# Designing a nanobody against a DUF503 domain-containing protein

Target sequence: MFELIIKAIEVQLFIFNAYSLKDKRSVVRSLIEKIKNRFNVSICETDNLSLWNKATIAIACVSNAAAHCDQIMDKVINFIDGDDRVEVTNISTIM

Starting nanobody, numbered sequentially rather than by an antibody scheme: QVQLQESGGGLVQAGGSLRLTCALSERTSGIIALGWFRQPPGKEREFVASLSWRKGIAHYTDSVKGRFTISRDNAENTLYLQMNSLKTEDTAVYYCAAFVLDLSNPGIFYDYWGQGTQVTVSS

Co-folded model of the target and the binder:
């Protein structure tokens, strides 16, 4: 059985303490760097780049087992949810 | 759909205190955060404080930390801003805001604003 699994999600965020684009970029960059350091995923900000209280990030993982990708994504989502600077407002599957 | 009404503004001497109240017209599903913003004379509206709905975490702009306290009373559907040690630079129209997720269209949220209450701090 061939098991090449590529999973990607899009996470939309509300940022609580941001009233400038600079404040938002600092929060989002910090969050992305923390995720890159803890999890084997590809991640970037993809939309809402000009809005200061909203951000969209895309996260992708590759594995030979669907359960492994699901576990990684669940851990990443839980990590984001534990960050008091942001609130997850939507999660959608891209692939 | 949610309507916000601020009260409690007025004229106060520097060093004094005021308590702002924001009444929400109804209980609304999907609230992400409640907040206070202000518009000083001749300036753009700026963030003051917010309260996350789910976790109850308060956030403050640096200039008000230690002086202002945001809180809510769920039974009365009311948001408060306790303002102590007021300074002349706190003079502004204060607005309460609610940020509400559109449960029918994930990823979309709406901001609802009150009409504002004037706070004037004299030296």
């Amino acid at each position: 059985m061939f098991e090449l699994i590529i999973k990607a999600i899009e996470v939309q965020l509300f940022i609580f303490n941001a009233y400038s684009l600079k404040d938002k970029r600092s929060v989002v960059r910090s969050l992305i760097e923390k995720i890159k350091n803890r999890f084997n995923v590809s991640i970037c900000e993809t939309d809402n780049l000009s809005l200061w209280n909203k951000a969209t990030i895309a996260i992708a993982c590759v594995s030979n087992a669907a359960a492994h990708c699901d576990q990684i994504m669940d851990k990443v989502i839980n990590f984001i949810d534990g960050d008091d600077r942001v609130e997850v407002t939507n999660i959608s599957t891209i692939m | 759909q949610v309507q916000l009404q601020e009260s409690g503004g007025g004229l106060v001497q520097a060093g004094g205190s005021l308590r702002l109240t924001c009444a929400l017209s109804e209980r609304t599903s999907g609230i992400i955060a409640l907040g206070w913003f202000r518009q000083p004379p001749g300036k753009e509206r700026e963030f003051v404080a917010s309260l996350s709905w789910r976790k109850g975490i308060a956030h403050y702009t640096d200039s008000v930390k230690g002086r202002f306290t945001i809180s809510r009373d769920n039974a009365e559907n009311t948001l408060y801003l306790q303002m102590n040690s007021l300074k002349t630079e706190d003079t502004a129209v204060y607005y309460c805001a609610a940020f509400v997720l559109d449960l029918s269209n994930p990823g979309i949220f709406y901001d609802y604003w009150g009409q504002g209450t004037q706070v004037t701090v004299s030296s």

All structures and binding effects described here were predicted, not measured.

## Step 1: I57N/G107Q

I57N/G107Q left the nanobody about as likely to bind, by the model, and was not kept. In CDR2, I57 had rested against target D84, which asparagine only grazed. In CDR3, glutamine reached target Q12 but gave up G107's backbone hydrogen bond to target K54. Binder H59 also left target N17. Gains and losses may have cancelled.

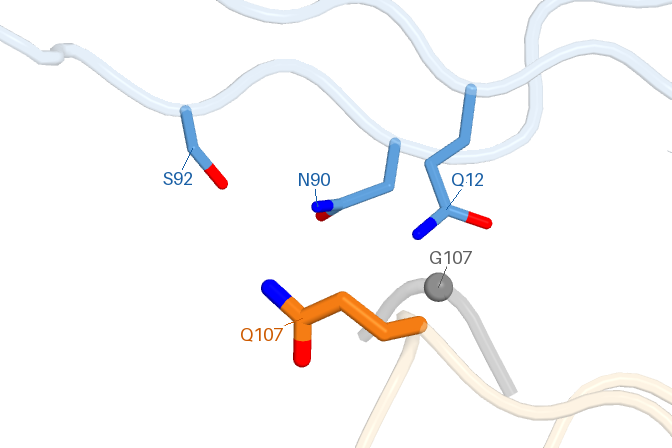
G107Q near target Q12, N90 and S92, with the old residue gray, the new one orange and target residues blue. Only one of the repeated predictions is pictured each time, with dashes for its possible hydrogen bonds; some don't hold up in repeat predictions, and the text doesn't count them.

## Step 2: F109W

With F109W, the model rated binding more likely, and this became the running best. The CDR3 phenylalanine had lain against target F14 and K54. Tryptophan kept both and extended to target L13, N53 and T89, so its broader ring may have covered this patch more fully.

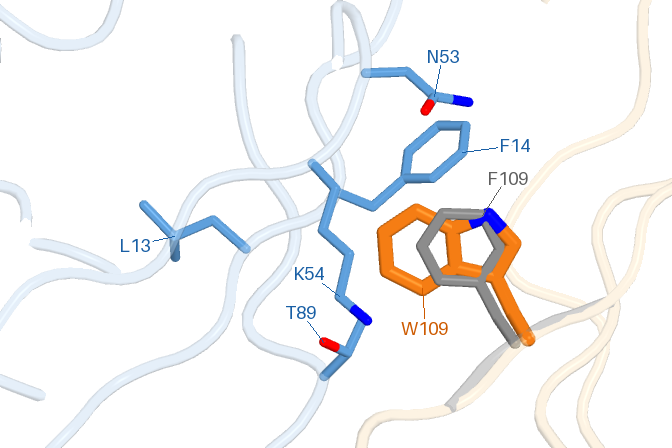
F109W with target L13, F14, N53, K54 and T89.

## Step 3: I32L/F99K

I32L/F99K made predicted binding far less likely and was discarded. Binder I32 in CDR1 and F99 in CDR3 had both leaned on target F14, with I32 also touching E87 and T89. The variant had no reliable modelled pose. Putting a charge beside the F14 ring could be costly, but neither replacement was isolated.

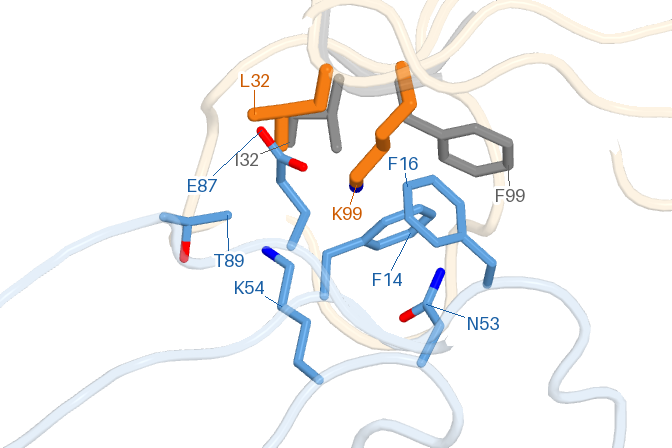
I32L/F99K with nearby target residues, including F14, E87 and T89.

## Step 4: I108D

The modelled chance of binding hardly moved with I108D, so the running best stood. This CDR3 isoleucine had no steady partner, whereas aspartate formed a salt bridge with target K54. Meanwhile, binder I32 lost target T89 and binder W109 lost target L13. Exposed salt bridges often gain little because water already stabilizes both charges.

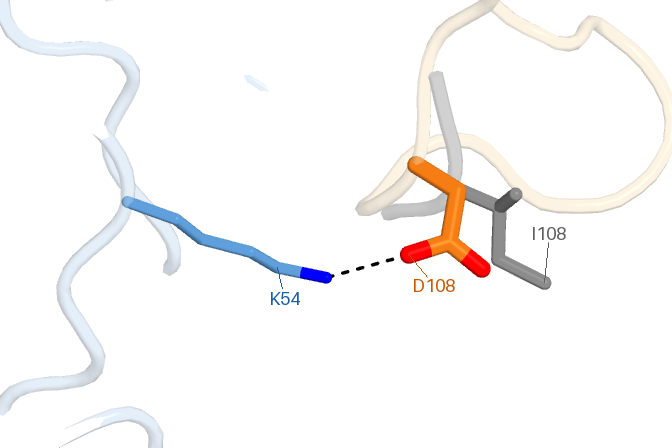
I108D beside target K54.

## Step 5: F99Y/L101H

F99Y/L101H was far less likely to bind, by the model, and was dropped. These CDR3 positions had supplied nonpolar contacts, F99 to target F14 and L101 to target T89. Both replacements added polar groups, which may have lacked partners, but no dependable pose emerged to show this.

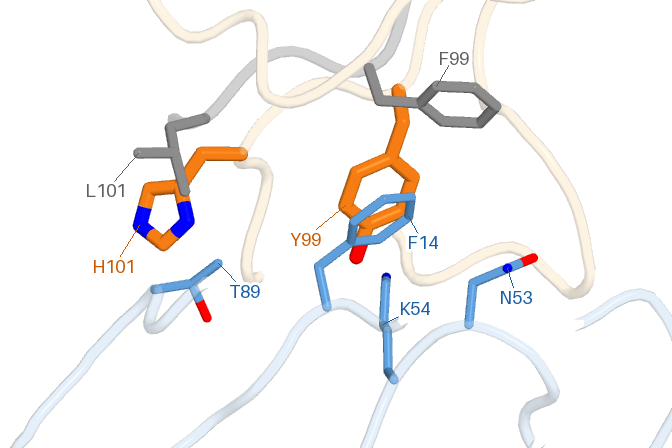
F99Y/L101H with target F14, N53, K54 and T89.

## Step 6: W109Y

W109Y sharply lowered the predicted likelihood of binding, so tryptophan stayed. Tyrosine still lay against target F14 and K54 and hydrogen-bonded to N53, but missed L13 and T89. The starting phenylalanine had missed those too, so the hydroxyl itself may have been a poor fit despite its hydrogen bond.

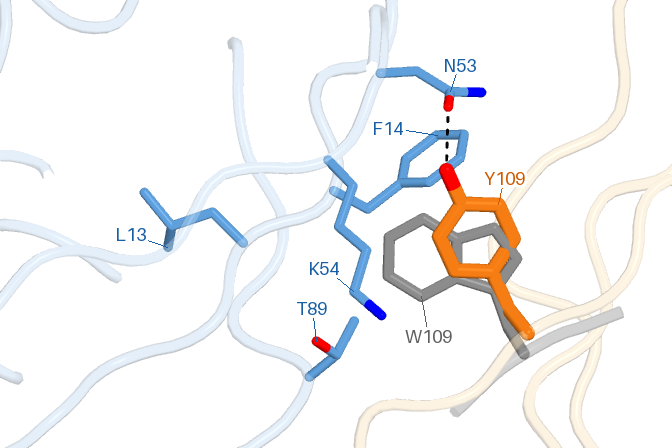
W109Y among target L13, F14, N53, K54 and T89.

## Step 7: S50I

S50I made the nanobody more likely to bind, by the model, and joined W109 in the running best. The small CDR2 serine had only brushed target F16. Isoleucine settled against both F14 and F16, probably filling space beside these rings with a well-fitting hydrophobic group.

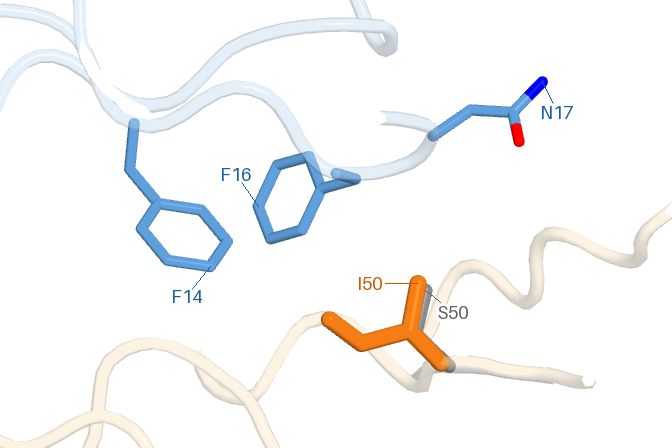
S50I with target F14, F16 and N17.

## Step 8: S52Y/W109Y

The model judged S52Y/W109Y far less likely to bind, and it was set aside. Binder S52 in CDR2 had sat against target F16, and W109 had spanned the patch around target F14 and K54. The variant could not be placed with confidence. Since W109Y had already fared badly alone, this said little about S52Y.

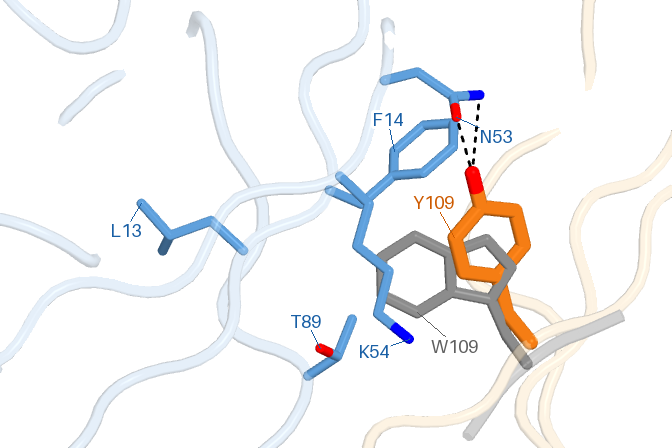
W109Y with target L13, F14, N53, K54 and T89.

## Step 9: W109F

Reverting with W109F left predicted binding about as likely, and W109 was retained. Phenylalanine touched target F14, N53 and K54 but not L13 or T89. With binder I50 present, tryptophan's extra reach apparently mattered little. This tempered the lesson of step 2 and strengthened the suspicion that tyrosine's problem was its hydroxyl.

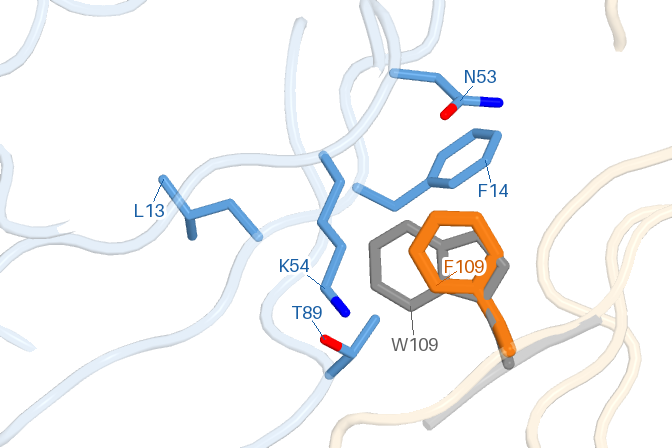
W109F beside target L13, F14, N53, K54 and T89.

## Step 10: I50M/L101F

Binding became less likely in the model with I50M/L101F, which was not carried forward. Methionine kept target F16 but lost F14, while phenylalanine touched target T89 as leucine had. Binder framework residue F37 also lost contact with target W52. A poorer fit at position 50 was plausible, though L101F could have contributed.

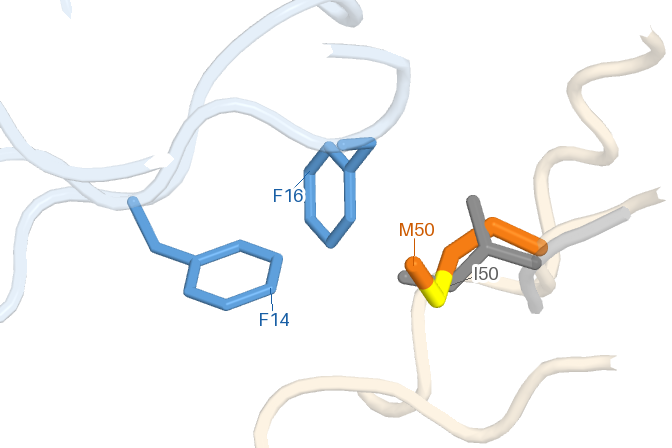
I50M next to target F14 and F16.

## Step 11: I32F/H59E

I32F/H59E was rejected as far less likely to bind, by the model, and gave no trustworthy pose. Binder I32 had fitted against target F14, E87 and T89. Binder H59, in CDR2, had touched target F16 and N17 and hydrogen-bonded to the D84 backbone. Phenylalanine may have crowded its site, or glutamate may have been repelled by D84.

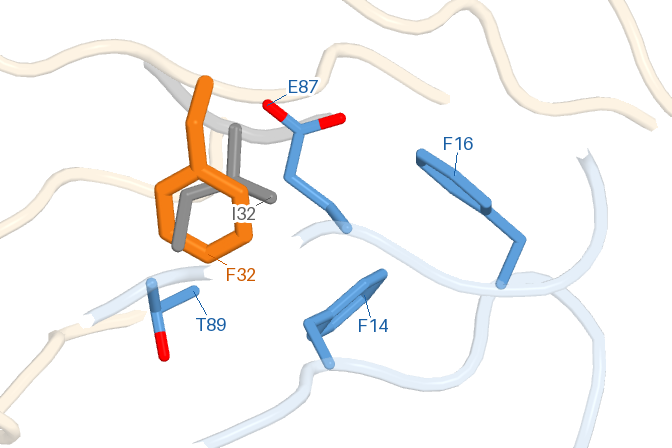
I32F with target F14, F16, E87 and T89.

## Step 12: I50L/G107P

After I50L/G107P, predicted binding was far less likely, and the running best was unchanged. Leucine still touched target F14 and F16, and proline, like glycine here, only skimmed the target.

The larger changes lay elsewhere. Binder I32 left target E87, and binder K55 and H59 lost their salt bridge and hydrogen bond to target D84. New links from binder S52 to target E87 and binder D111 to target K54 did not compensate. Proline's rigidity or leucine's different branching may have shifted the interface.

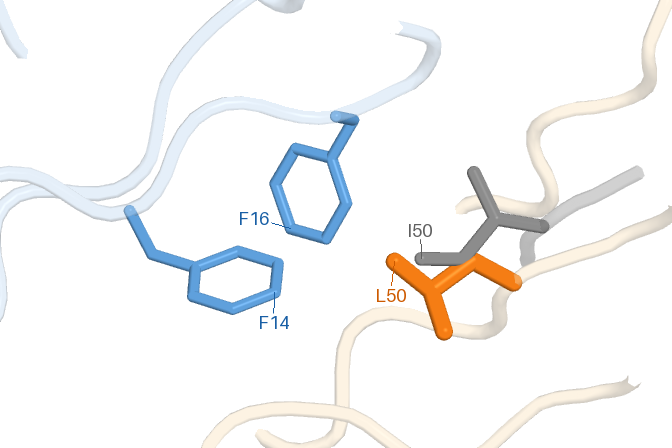
I50L against target F14 and F16.

## Step 13: K55Y

K55Y left the nanobody far less likely to bind, by the model, so lysine stayed. This CDR2 residue had hydrogen-bonded to the backbone of target D81 and formed a salt bridge with D84. Tyrosine preserved only the hydrogen bond. A flexible, positive side chain probably suited this acidic stretch better than a bulky, neutral ring.

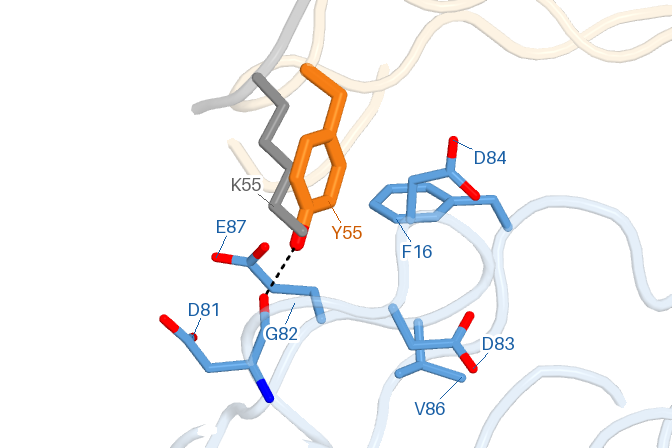
K55Y near target residues including D81, D83, D84 and E87.

## Step 14: I108D/D111N

The model found I108D/D111N more likely to bind, and both replacements entered the running best. Binder D108 again formed a salt bridge with target K54, while position 111 in CDR3 had no steady contact before or after. Binder P106 gained contact with target N90, and binder F37 lost target W52.

I108D alone had made little difference in step 4. Removing the nearby negative charge may have helped it, but I50 had also arrived since then, so D111N could not be given the credit.

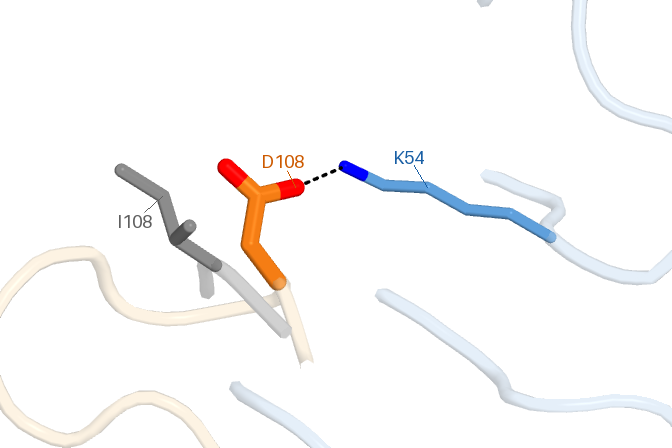
I108D with target K54.

## Step 15: I32L/H59N

I32L/H59N greatly reduced the modelled likelihood of binding and was discarded. Leucine kept target F14 but traded E87 for T89. Asparagine kept target N17 but lost F16 and the hydrogen bond to the D84 backbone. Binder K55 swapped its D84 salt bridge for backbone hydrogen bonds to target D83 and V86, and binder W109 left target T89. Losing histidine's bridging role may have hurt, although I32L had also featured in an earlier poor result.

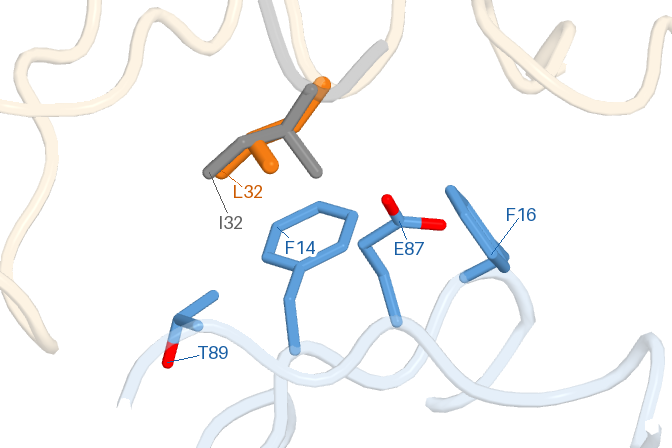
I32L among target F14, F16, E87 and T89.

## Step 16: F99Q/L101E

By the model, F99Q/L101E was far less likely to bind, and it too was dropped. Polar and charged groups replaced the hydrophobic side chains facing target F14 and T89, and no convincing pose remained. As in steps 3 and 5, added polarity here seemed unwelcome, though neither position had been changed alone.

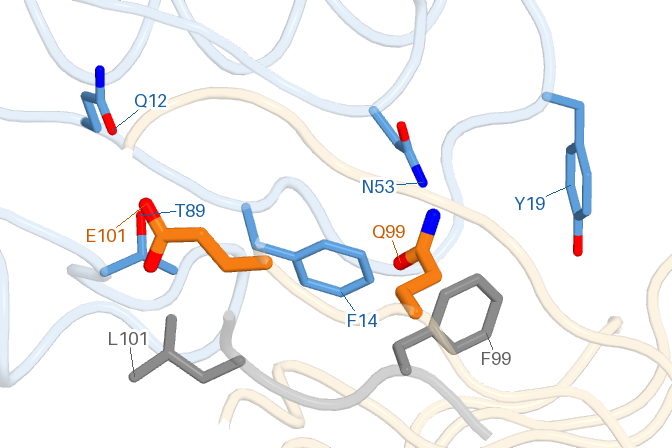
F99Q/L101E with nearby target residues, including F14 and T89.

## Step 17: S52W

Predicted binding became far less likely with S52W, so serine stayed. Tryptophan retained serine's contact with target F16, reached D84 and E87, and hydrogen-bonded to E87. However, binder K55 and I57 both lost their contacts with target D84. Despite adding contacts of its own, the large ring probably crowded its CDR2 neighbours.

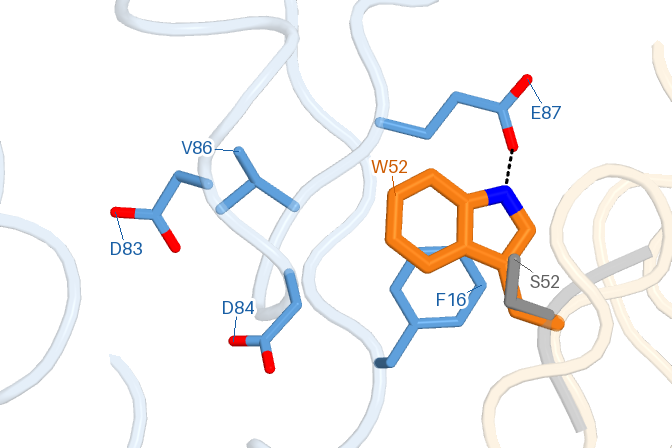
S52W with target F16, D83, D84, V86 and E87.

## Step 18: I57A

I57A was about as likely to bind as the running best, by the model, and was not adopted. Alanine still touched target D84, suggesting that isoleucine's bulk was dispensable. Binder W109 left target T89, and binder K55 again exchanged its D84 salt bridge for backbone hydrogen bonds to target D83 and V86. That particular bridge therefore seemed replaceable and could not by itself explain the earlier setbacks.

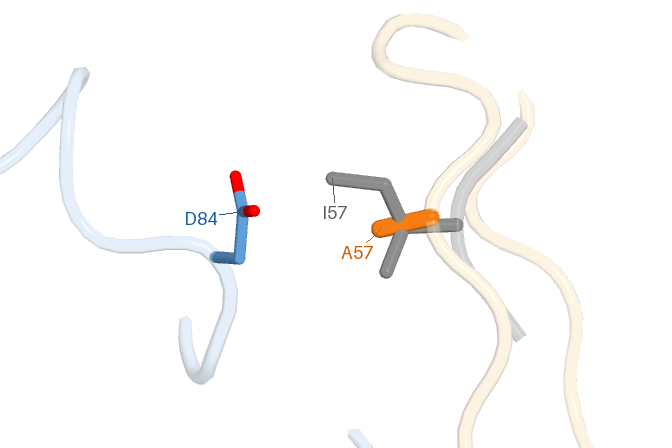
I57A beside target D84.

## The final design

The best design carried S50I/I108D/F109W/D111N. By the model, it was far more likely to bind than the starting nanobody, and its predicted interface was moderately confident.

Final sequence: QVQLQESGGGLVQAGGSLRLTCALSERTSGIIALGWFRQPPGKEREFVAILSWRKGIAHYTDSVKGRFTISRDNAENTLYLQMNSLKTEDTAVYYCAAFVLDLSNPGDWYNYWGQGTQVTVSS

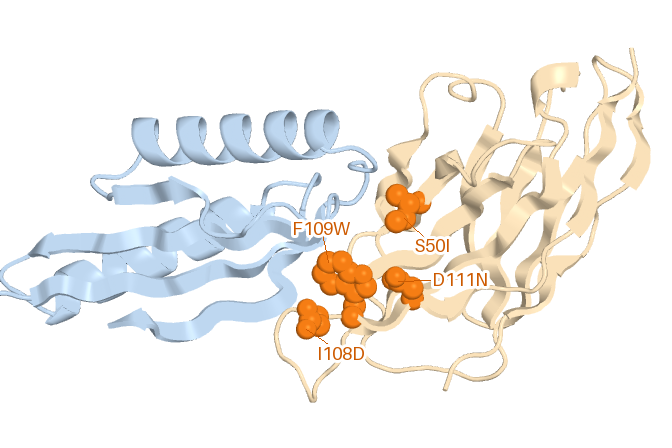
The final complex, with the target pale blue, the binder pale orange and the side chains that differ from the start as orange spheres.

## What this target wants from a binder

The predictions favored close hydrophobic cover of target F14 and F16, supplied by binder I32, A33, I50, F99 and residue 109, with L101 on target T89. Isoleucine at 50 was a clear single gain, and 109 suited tryptophan or phenylalanine. Binder F37 and F47 covered target Y19 but were never varied.

Around this core, the predictions favored complementary charge. Binder K55 and the unvaried R54 faced target D81, D84 and E87, with binder H59 linking target F16, N17 and D84. Binder D108 faced target K54, though a gain appeared only alongside N111 and I50. Position 57 tolerated smaller side chains.

The clearest things to avoid, by the model, were tyrosine at binder 55 or 109 and tryptophan at 52. Paired replacements also cautioned against polar groups at 99 and 101, changes to I32 or H59, leucine or methionine at 50, and proline at 107, without establishing which partner was responsible.